Designing a nanobody against a clostridial LpdD-like domain

An arginine stands out among the glutamates and greasy side chains of a helix near the end of our target, an LpdD-like chaperone-like domain-containing protein from Clostridia. The binder is a 120-residue nanobody, whose variable loops are called CDR1, CDR2 and CDR3. Every structure and binding outcome here is a computer model's prediction, not a measurement.

Target sequence: METDNFWEIKKKLTFTEICVEVRRLGDDYHILVSGGECPHIGCTVLAIPRPSLDGSGKMSSTASVLNVTGHKDEEVCRYLAEKVSAGKKTTVVCTGGIHMDGITKEQIAEIVEAMRIIAGEIVDK

Starting nanobody: QVQLQESGGGLVQPGGSLRLSCAASGSDFSSFSMGWYRQDPGKGRELVALIYTKGGTLYAGSVKGRFTISRDNAKNTVYLEMSSLKPEDTAVYYCNALRVIDGFTIEDFWGQGTQVTVSS

Predicted structure:
């Protein structure tokens, strides 16, 4: 069920479907990402907005990461948390992950492009 | 390292067709996933279509069935065949090349864009 404070974004890849659930908590966001062979919580990332260090005046974010041992889901969760935090200028928590044994570079590219698309959809909404 | 040049944009009436081309120069075209994005003024770039190194494709829902992406690795070129064009398709269209180096470390490159205008 989708509302102004809760919605899903699904992207079908050649080898899995990514589901990103977005929940607003006041001005803040909680994002849950899932996909791959065994959906699970591989990491939790808290991102807090800050002005970019390059002097451009653009927003960036600072992330704190809690990883579950043996999982590399940090990169997905951190990307979403950081991009949405910077774009919405608010606090974001992203949890979950996408896990595939034997993942190929081509499959990683699909995930990267999907994450770019999903982050943009969240920021633009 | 990679330079992208779009062409084929222009003014077209609703229901019309256009073919966009993106010629790549530089290294190793076949190792890049290629895509088309479009941008309305004041918004971020929206995905239109992707074609991966091995030929798989992904389309935005708003263009599925009307647009077709293809690539010719021998000519270092990616194409977007656009049909049944609507005023909502009016945008600057950008070509993108993306290659994953390691993990989420990526190289990506953008063209300068080509204007597509759909107006009666």

Residues are numbered sequentially along each chain, not by an antibody scheme. Mutations are always in the binder, and each variant is built on and compared with the current lead, the best design so far. The first lead is the starting nanobody, which the model cannot place confidently on the target.

Variant 1. Is the variant with Phe104 to Tyr and Ile106 to Val, both in CDR3, worth pursuing for binding? Result: Yes, it is predicted to bind better, and it becomes the current lead. A definite pose appears, with Tyr104 lying against the target's Glu75, Val76, Ile108, Ile111 and Val112, and the binder's Val106 also meeting Val112. A ring suits this largely hydrophobic patch, but we cannot tell which mutation matters.

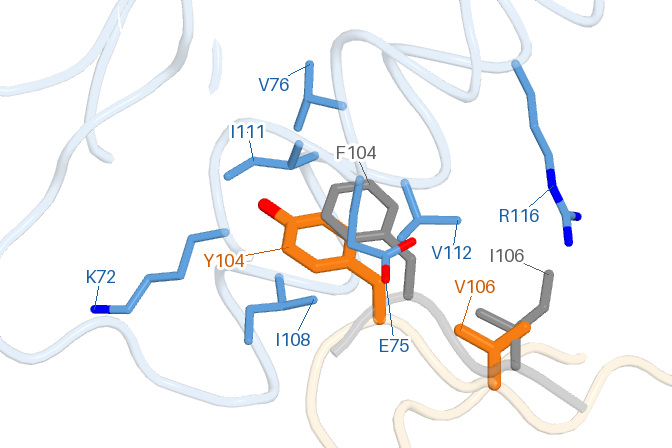
Phe104 to Tyr and Ile106 to Val near the target's Val76, Ile108 and Val112, with old side chains gray, new ones orange and target residues blue. Throughout, dashed lines are the polar contacts of just the one model drawn; the discussion ignores those that don't recur across predictions.

Variant 2. With Tyr52 to Lys in CDR2, plus Val100 to Pro and Tyr104 to Pro in CDR3, does the binder become less sticky? Result: Yes, far less sticky in the model. No reliable pose remains. In the lead, Tyr52 rests on the target's Glu110 and Glu113, and Val100 on its Lys105, Ile108 and Ala109. The prolines probably bend CDR3, besides removing the ring at 104.

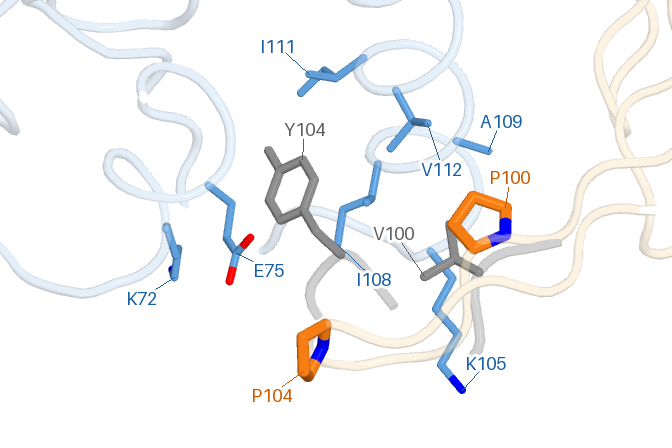
Tyr104 to Pro and Val100 to Pro, laid onto the lead's pose by the target's Lys105, Ile108 and Val112.

Variant 3. What do Tyr52 to Ser and Lys54 to Leu, both in CDR2, do to binding? Result: They greatly strengthen predicted binding, and both carry forward. Ser52 hydrogen bonds to the target's Glu110, which tyrosine only leaned on. Leu54 keeps lysine's contact with the target's Glu106 and adds Thr14. The binder's Ser33 and Leu47 also engage the target's Glu113. Shedding bulk may let the nanobody settle closer, even though its Glu46 now approaches the target's like-charged Asp124.

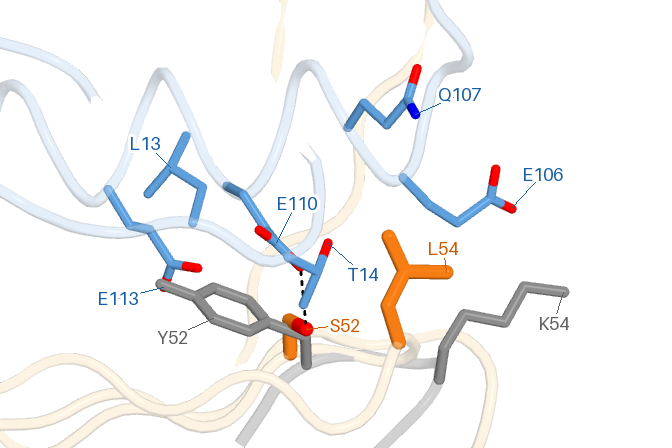
Tyr52 to Ser and Lys54 to Leu beside the target's Thr14, Glu106 and Glu110.

Variant 4. Is binding lost with Tyr59 to Val in CDR2 and Thr105 to Pro in CDR3? Result: Yes, predicted binding declines steeply, and the pose becomes uncertain. Tyr59 bonds to the target's Lys11 through the backbone, and Thr105 has no steady partner, so the contacts offer little explanation. Proline may distort the loop beside the binder's Tyr104.

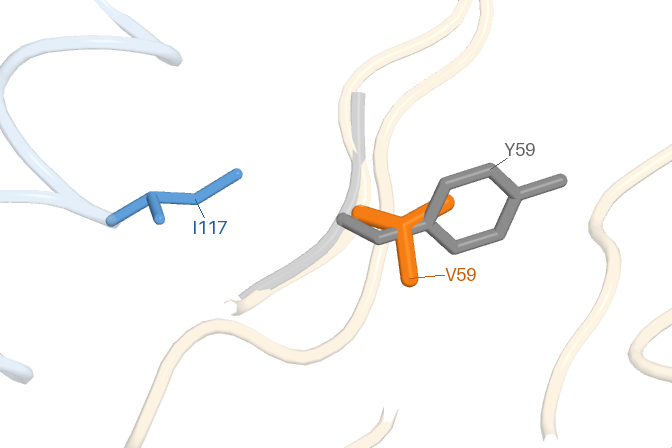
Tyr59 to Val, laid onto the lead's pose near the target's Ile117.

Variant 5. Is the variant with Tyr59 to Lys and Tyr104 to Gln worth pursuing? Result: No, it is expected to bind far worse. The model finds no convincing placement. Polar glutamine is probably a poor cover for the target's Val76, Ile108, Ile111 and Val112, although losing the ring at binder position 59 could contribute too.

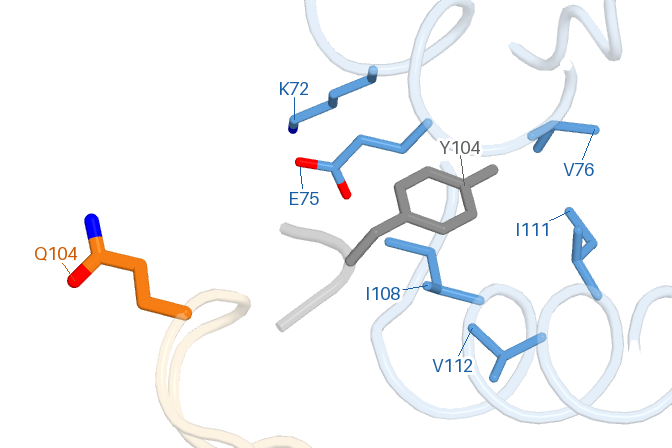
Tyr104 to Gln, laid onto the lead's pose at the target's Val76, Ile108 and Ile111.

Variant 6. Do Leu54 to His and Gly56 to Asn in CDR2, with Gly103 to Phe in CDR3, make the binder less sticky? Result: Yes, much less sticky by prediction. The pose shifts, and Phe103, replacing a glycine that only grazed the target's Ile108, takes up the patch Tyr104 covers in the lead. His54 moves from the target's Thr14 and Glu106 to Glu110, Asn56 brushes its Ile117, and the binder's Ser52 loses its hydrogen bond. Adding a ring may cost CDR2 its fit.

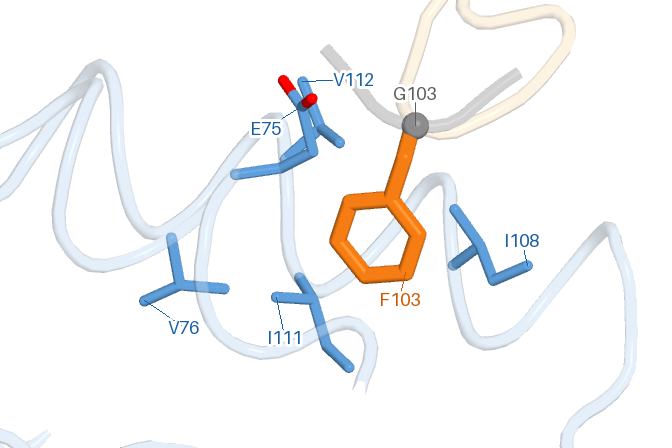
Gly103 to Phe at the target's Val76, Ile108 and Val112, with the lead laid onto the new pose.

Variant 7. What do Leu58 to Ile in CDR2 and Val100 to Leu do to binding? Result: They weaken computed binding severely. No dependable pose survives. In the lead, Leu58 nestles against the target's Lys11, Leu13 and Ala114, and Val100 against its Lys105, Ile108 and Ala109. Both swaps remain hydrophobic, which suggests that shape matters at one or both positions.

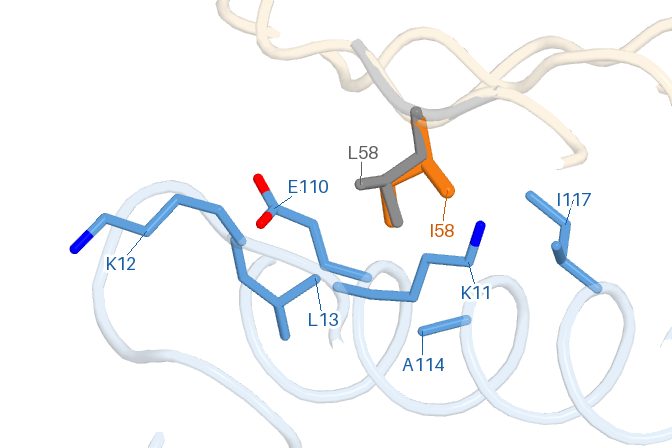
Leu58 to Ile, laid onto the lead's pose near the target's Lys11, Leu13 and Ala114.

Variant 8. Is binding lost with Leu50 to Met in CDR2 and Leu98 to Arg in CDR3? Result: Yes, modelled binding falls sharply. Met50 touches the target's Glu113, as leucine does. Arg98 trades leucine's packing on the target's Ala109 and Glu113 for a salt bridge to Glu113, but crowds the positive Arg116. The binder's Asp108 loses its salt bridge to that arginine, so the new charge pair plausibly costs more than it earns.

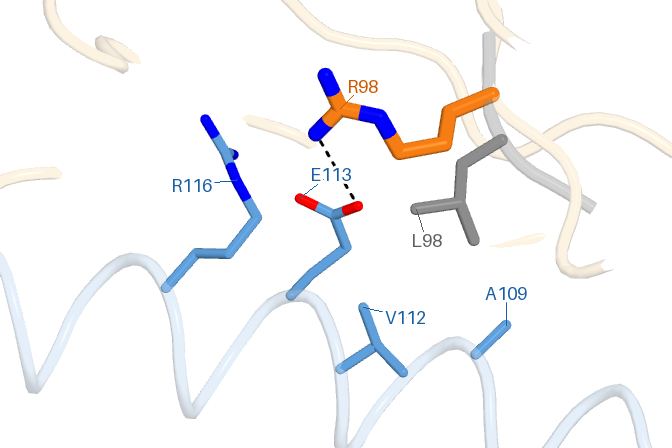
Leu98 to Arg among the target's Ala109, Glu113 and Arg116.

Variant 9. Is the variant with Leu98 to Glu and Gly103 to Ser worth pursuing? Result: No, it is predicted to bind much worse, with no trustworthy pose. Glu98 would put a negative charge beside the target's Glu113, and serine may restrict a turn that glycine allows. Both charges tried at binder position 98 accompany large losses, hinting that it prefers to stay neutral.

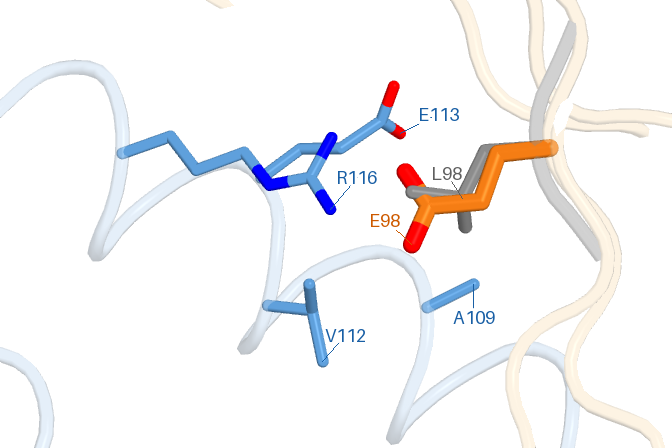
Leu98 to Glu, laid onto the lead's pose by the target's Glu113 and Arg116.

Variant 10. With Leu50 to Ser, plus Asn96 to Leu and Asp108 to Glu in CDR3, does the binder become less sticky? Result: No, the model makes it stickier, and all three join the current lead. Ser50 still meets the target's Glu113, Leu96 only skims its Arg116, and Glu108 keeps the salt bridge there. The binder's Leu58 gains contact with Glu113 as Leu98 loses it, and its Val106 eases off the target's Val112. These small rearrangements do not clearly explain the gain.

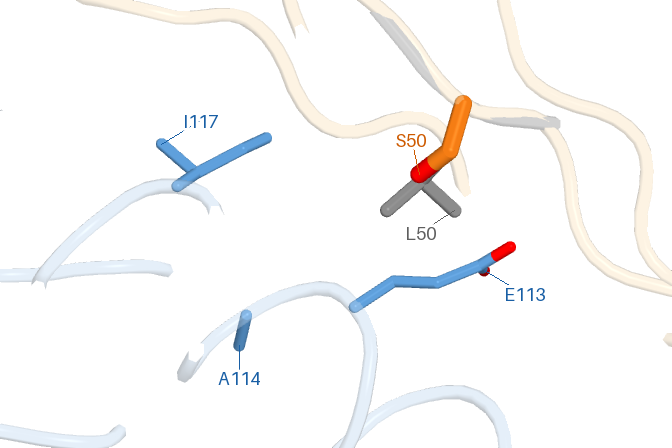
Leu50 to Ser near the target's Glu113, Ala114 and Ile117.

Variant 11. What do Tyr104 to Phe and Val106 to Leu do to binding? Result: Nothing notable; predicted binding holds steady, and the lead stays. Phe104 covers the same patch and also reaches the target's Lys72, while Leu106 presses on its Val112, which valine only brushes. The tyrosine hydroxyl appears dispensable here.

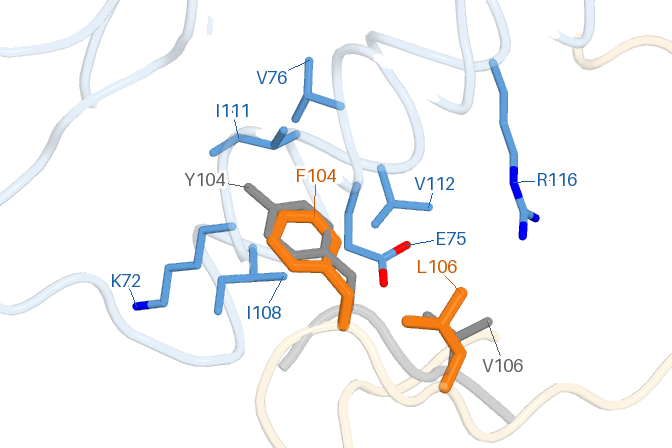
Tyr104 to Phe and Val106 to Leu by the target's Lys72, Ile108 and Val112.

Variant 12. Is binding lost with Leu54 to Tyr and Tyr104 to His? Result: Yes, computed binding drops heavily, and the binder has no settled position. Histidine is a smaller, more polar ring, probably ill suited to the hydrophobic patch. Tyrosine may also be too bulky where Leu54 meets the target's Glu106.

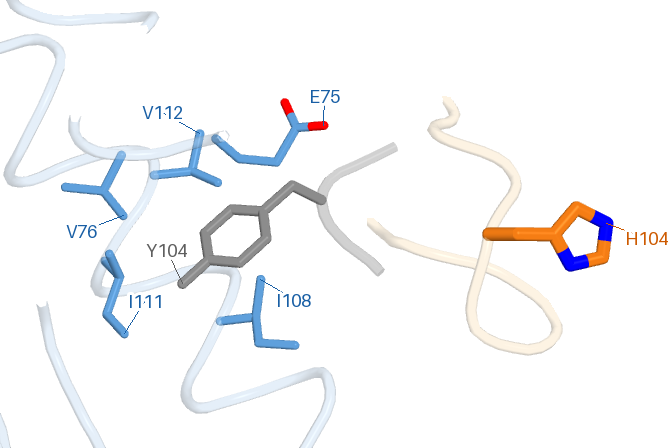
Tyr104 to His, laid onto the lead's pose at the target's Val76, Ile108 and Ile111.

Variant 13. Is the variant with Gly56 to Ser and Tyr104 to Leu worth pursuing? Result: No, it is expected to bind worse. Leu104 reaches the target's Lys72, keeps Ile108 and makes a backbone hydrogen bond to Glu75, but leaves Val76, Ile111 and Val112. Ser56 merely grazes the target's Thr14, while the binder's Ser52 and Leu54 let go of the target's Glu110 and Glu106. Leucine seems too small for the patch, though the loosened CDR2 may matter as well.

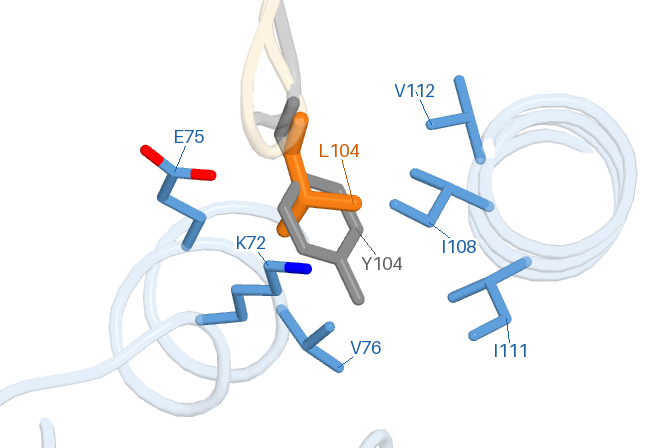
Gly-to-Ser aside, this view shows Tyr104 to Leu beside the target's Lys72, Glu75 and Ile108.

Variant 14. Do Tyr59 to Phe and Tyr104 to Trp make the binder less sticky? Result: No, it is about equally sticky in the model, so the lead stands. Phe59 retains the backbone bond to the target's Lys11, and Trp104 covers the same residues as tyrosine. The patch apparently accepts a larger ring without rewarding it.

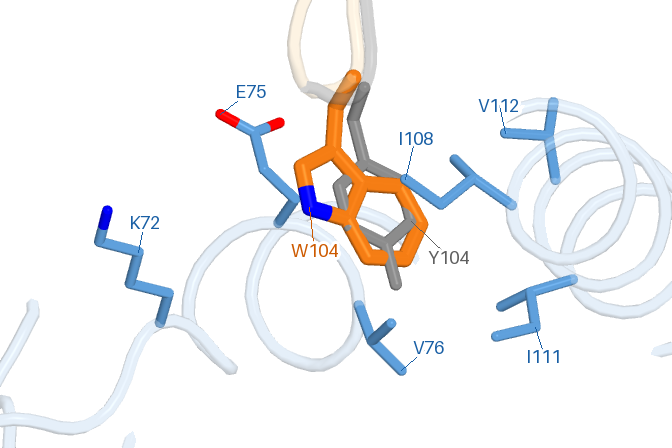
Tyr104 to Trp against the target's Val76, Ile108, Ile111 and Val112.

Variant 15. What do Ser33 to Glu in CDR1 and Val100 to Leu do to binding? Result: They weaken predicted binding drastically. Glu33 gives up serine's hydrogen bond to the target's Glu113 and touches its Ala109, which the binder's Leu98 and Leu100 no longer contact. An acid is probably unwelcome near these glutamates, but Leu100, present in an earlier large loss, is also suspect.

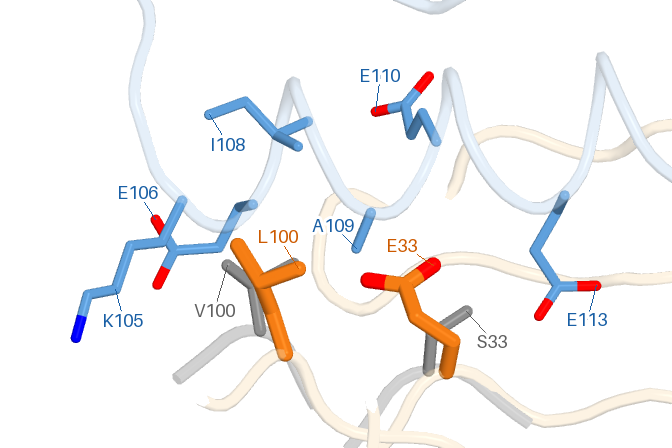
Val100 to Leu and Ser33 to Glu along the target's Ile108, Ala109 and Glu113.

Variant 16. Is binding lost with Ile101 to Tyr in CDR3 and Tyr104 to Phe? Result: No, modelled binding is preserved, and the lead is unchanged. Tyr101 keeps the backbone hydrogen bond to the target's Lys105, which likely explains the tolerance for a different side chain. Phe104 again fills the patch, and the binder's Val106 regains the target's Val112.

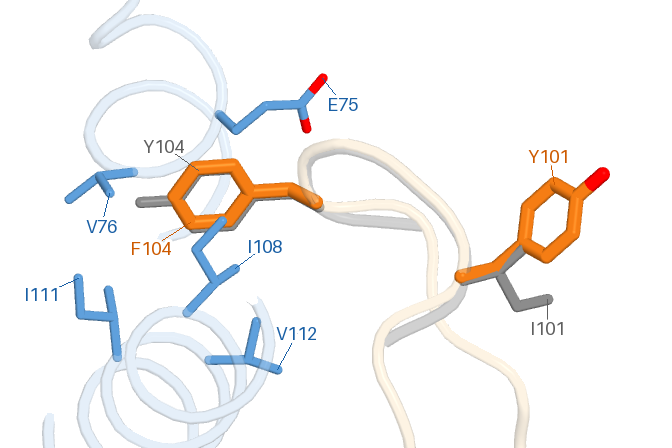
Tyr104 to Phe and Ile101 to Tyr, with the target's Val76, Ile108 and Val112.

Variant 17. Is the variant with Leu58 to Arg, Leu96 to Asn and Val106 to Leu worth pursuing? Result: No, it is predicted to bind far worse. The nanobody adopts a different pose, in which Arg58 leaves the target's Leu13 and Ala114 and lies on Glu113 and Ile117. Asn96 hydrogen bonds to the target's Arg116, and Leu106 moves to its Glu75 and Tyr79. Since Asn96 and Leu106 have each been tolerated before, the likeliest cause is a long, charged side chain in Leu58's greasy niche.

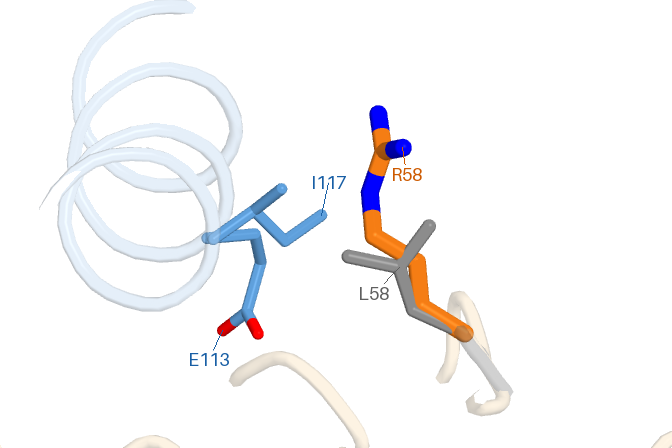
Leu58 to Arg near the target's Glu113 and Ile117, with the lead laid onto the new pose.

Variant 18. With Thr53 to Val in CDR2 and Tyr59 to Phe, does the binder become less sticky? Result: No, its predicted stickiness is about the same, and the lead stays. Val53 sits more firmly on the target's Glu106 than threonine does, and Phe59 keeps the backbone bond to its Lys11. Neither hydroxyl seems essential.

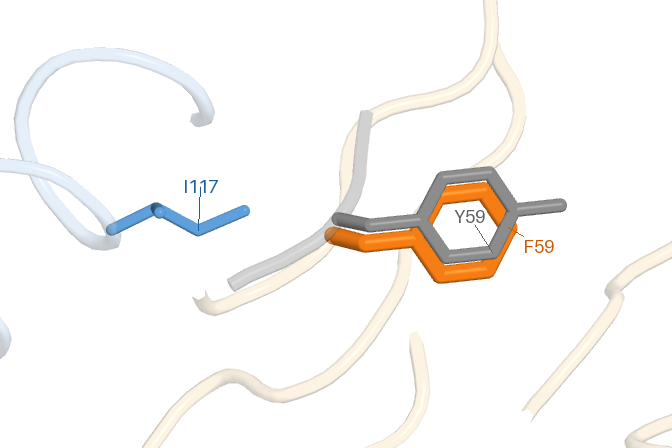
Tyr59 to Phe near the target's Ile117.

The best design overall is variant 10, which also carries the mutations of variants 1 and 3. It has a confident modelled interface and is predicted to bind far better than the start.

Final sequence: QVQLQESGGGLVQPGGSLRLSCAASGSDFSSFSMGWYRQDPGKGRELVASISTLGGTLYAGSVKGRFTISRDNAKNTVYLEMSSLKPEDTAVYYCLALRVIDGYTVEEFWGQGTQVTVSS

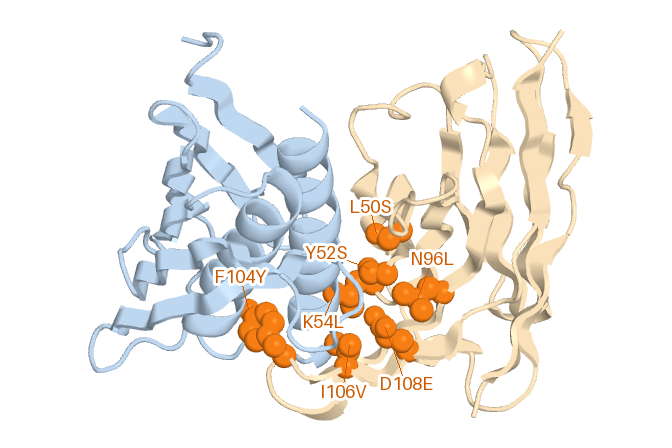
The whole final complex, with the target pale blue, the binder pale orange and side chains that differ from the start as orange spheres.

What does this target want? The predictions favor a large aromatic ring at binder position 104, whether Tyr, Phe or Trp, over the target's Val76, Ile108, Ile111 and Val112. Along the neighboring helix face, they favor compact hydrophobic side chains: Val100 and Leu98 by the target's Ala109, Leu54 by its Glu106, and Leu58 between its Leu13 and Ala114.

The target's Glu110 and Glu113 pair well with small hydrogen bond donors, the binder's Ser52 and Ser33, with Ser50 alongside. Its Arg116 takes an acid at binder position 108 and a hydrogen bond from the framework's Tyr37, while the framework's Leu47 covers nearby helix surface. Backbone bonds from binder positions 59, 61 and 101 to the target's Lys11, Glu121 and Lys105 secure the edges, and position 59 fares best with a ring.

Most mutations come in groups, so individual blame remains an inference. Still, the predictions argue against prolines in CDR3, charges at binder positions 33, 58 and 98, small or polar replacements at 104, reshaping Leu58 or Val100, and adding bulk at 54, 56 or 103.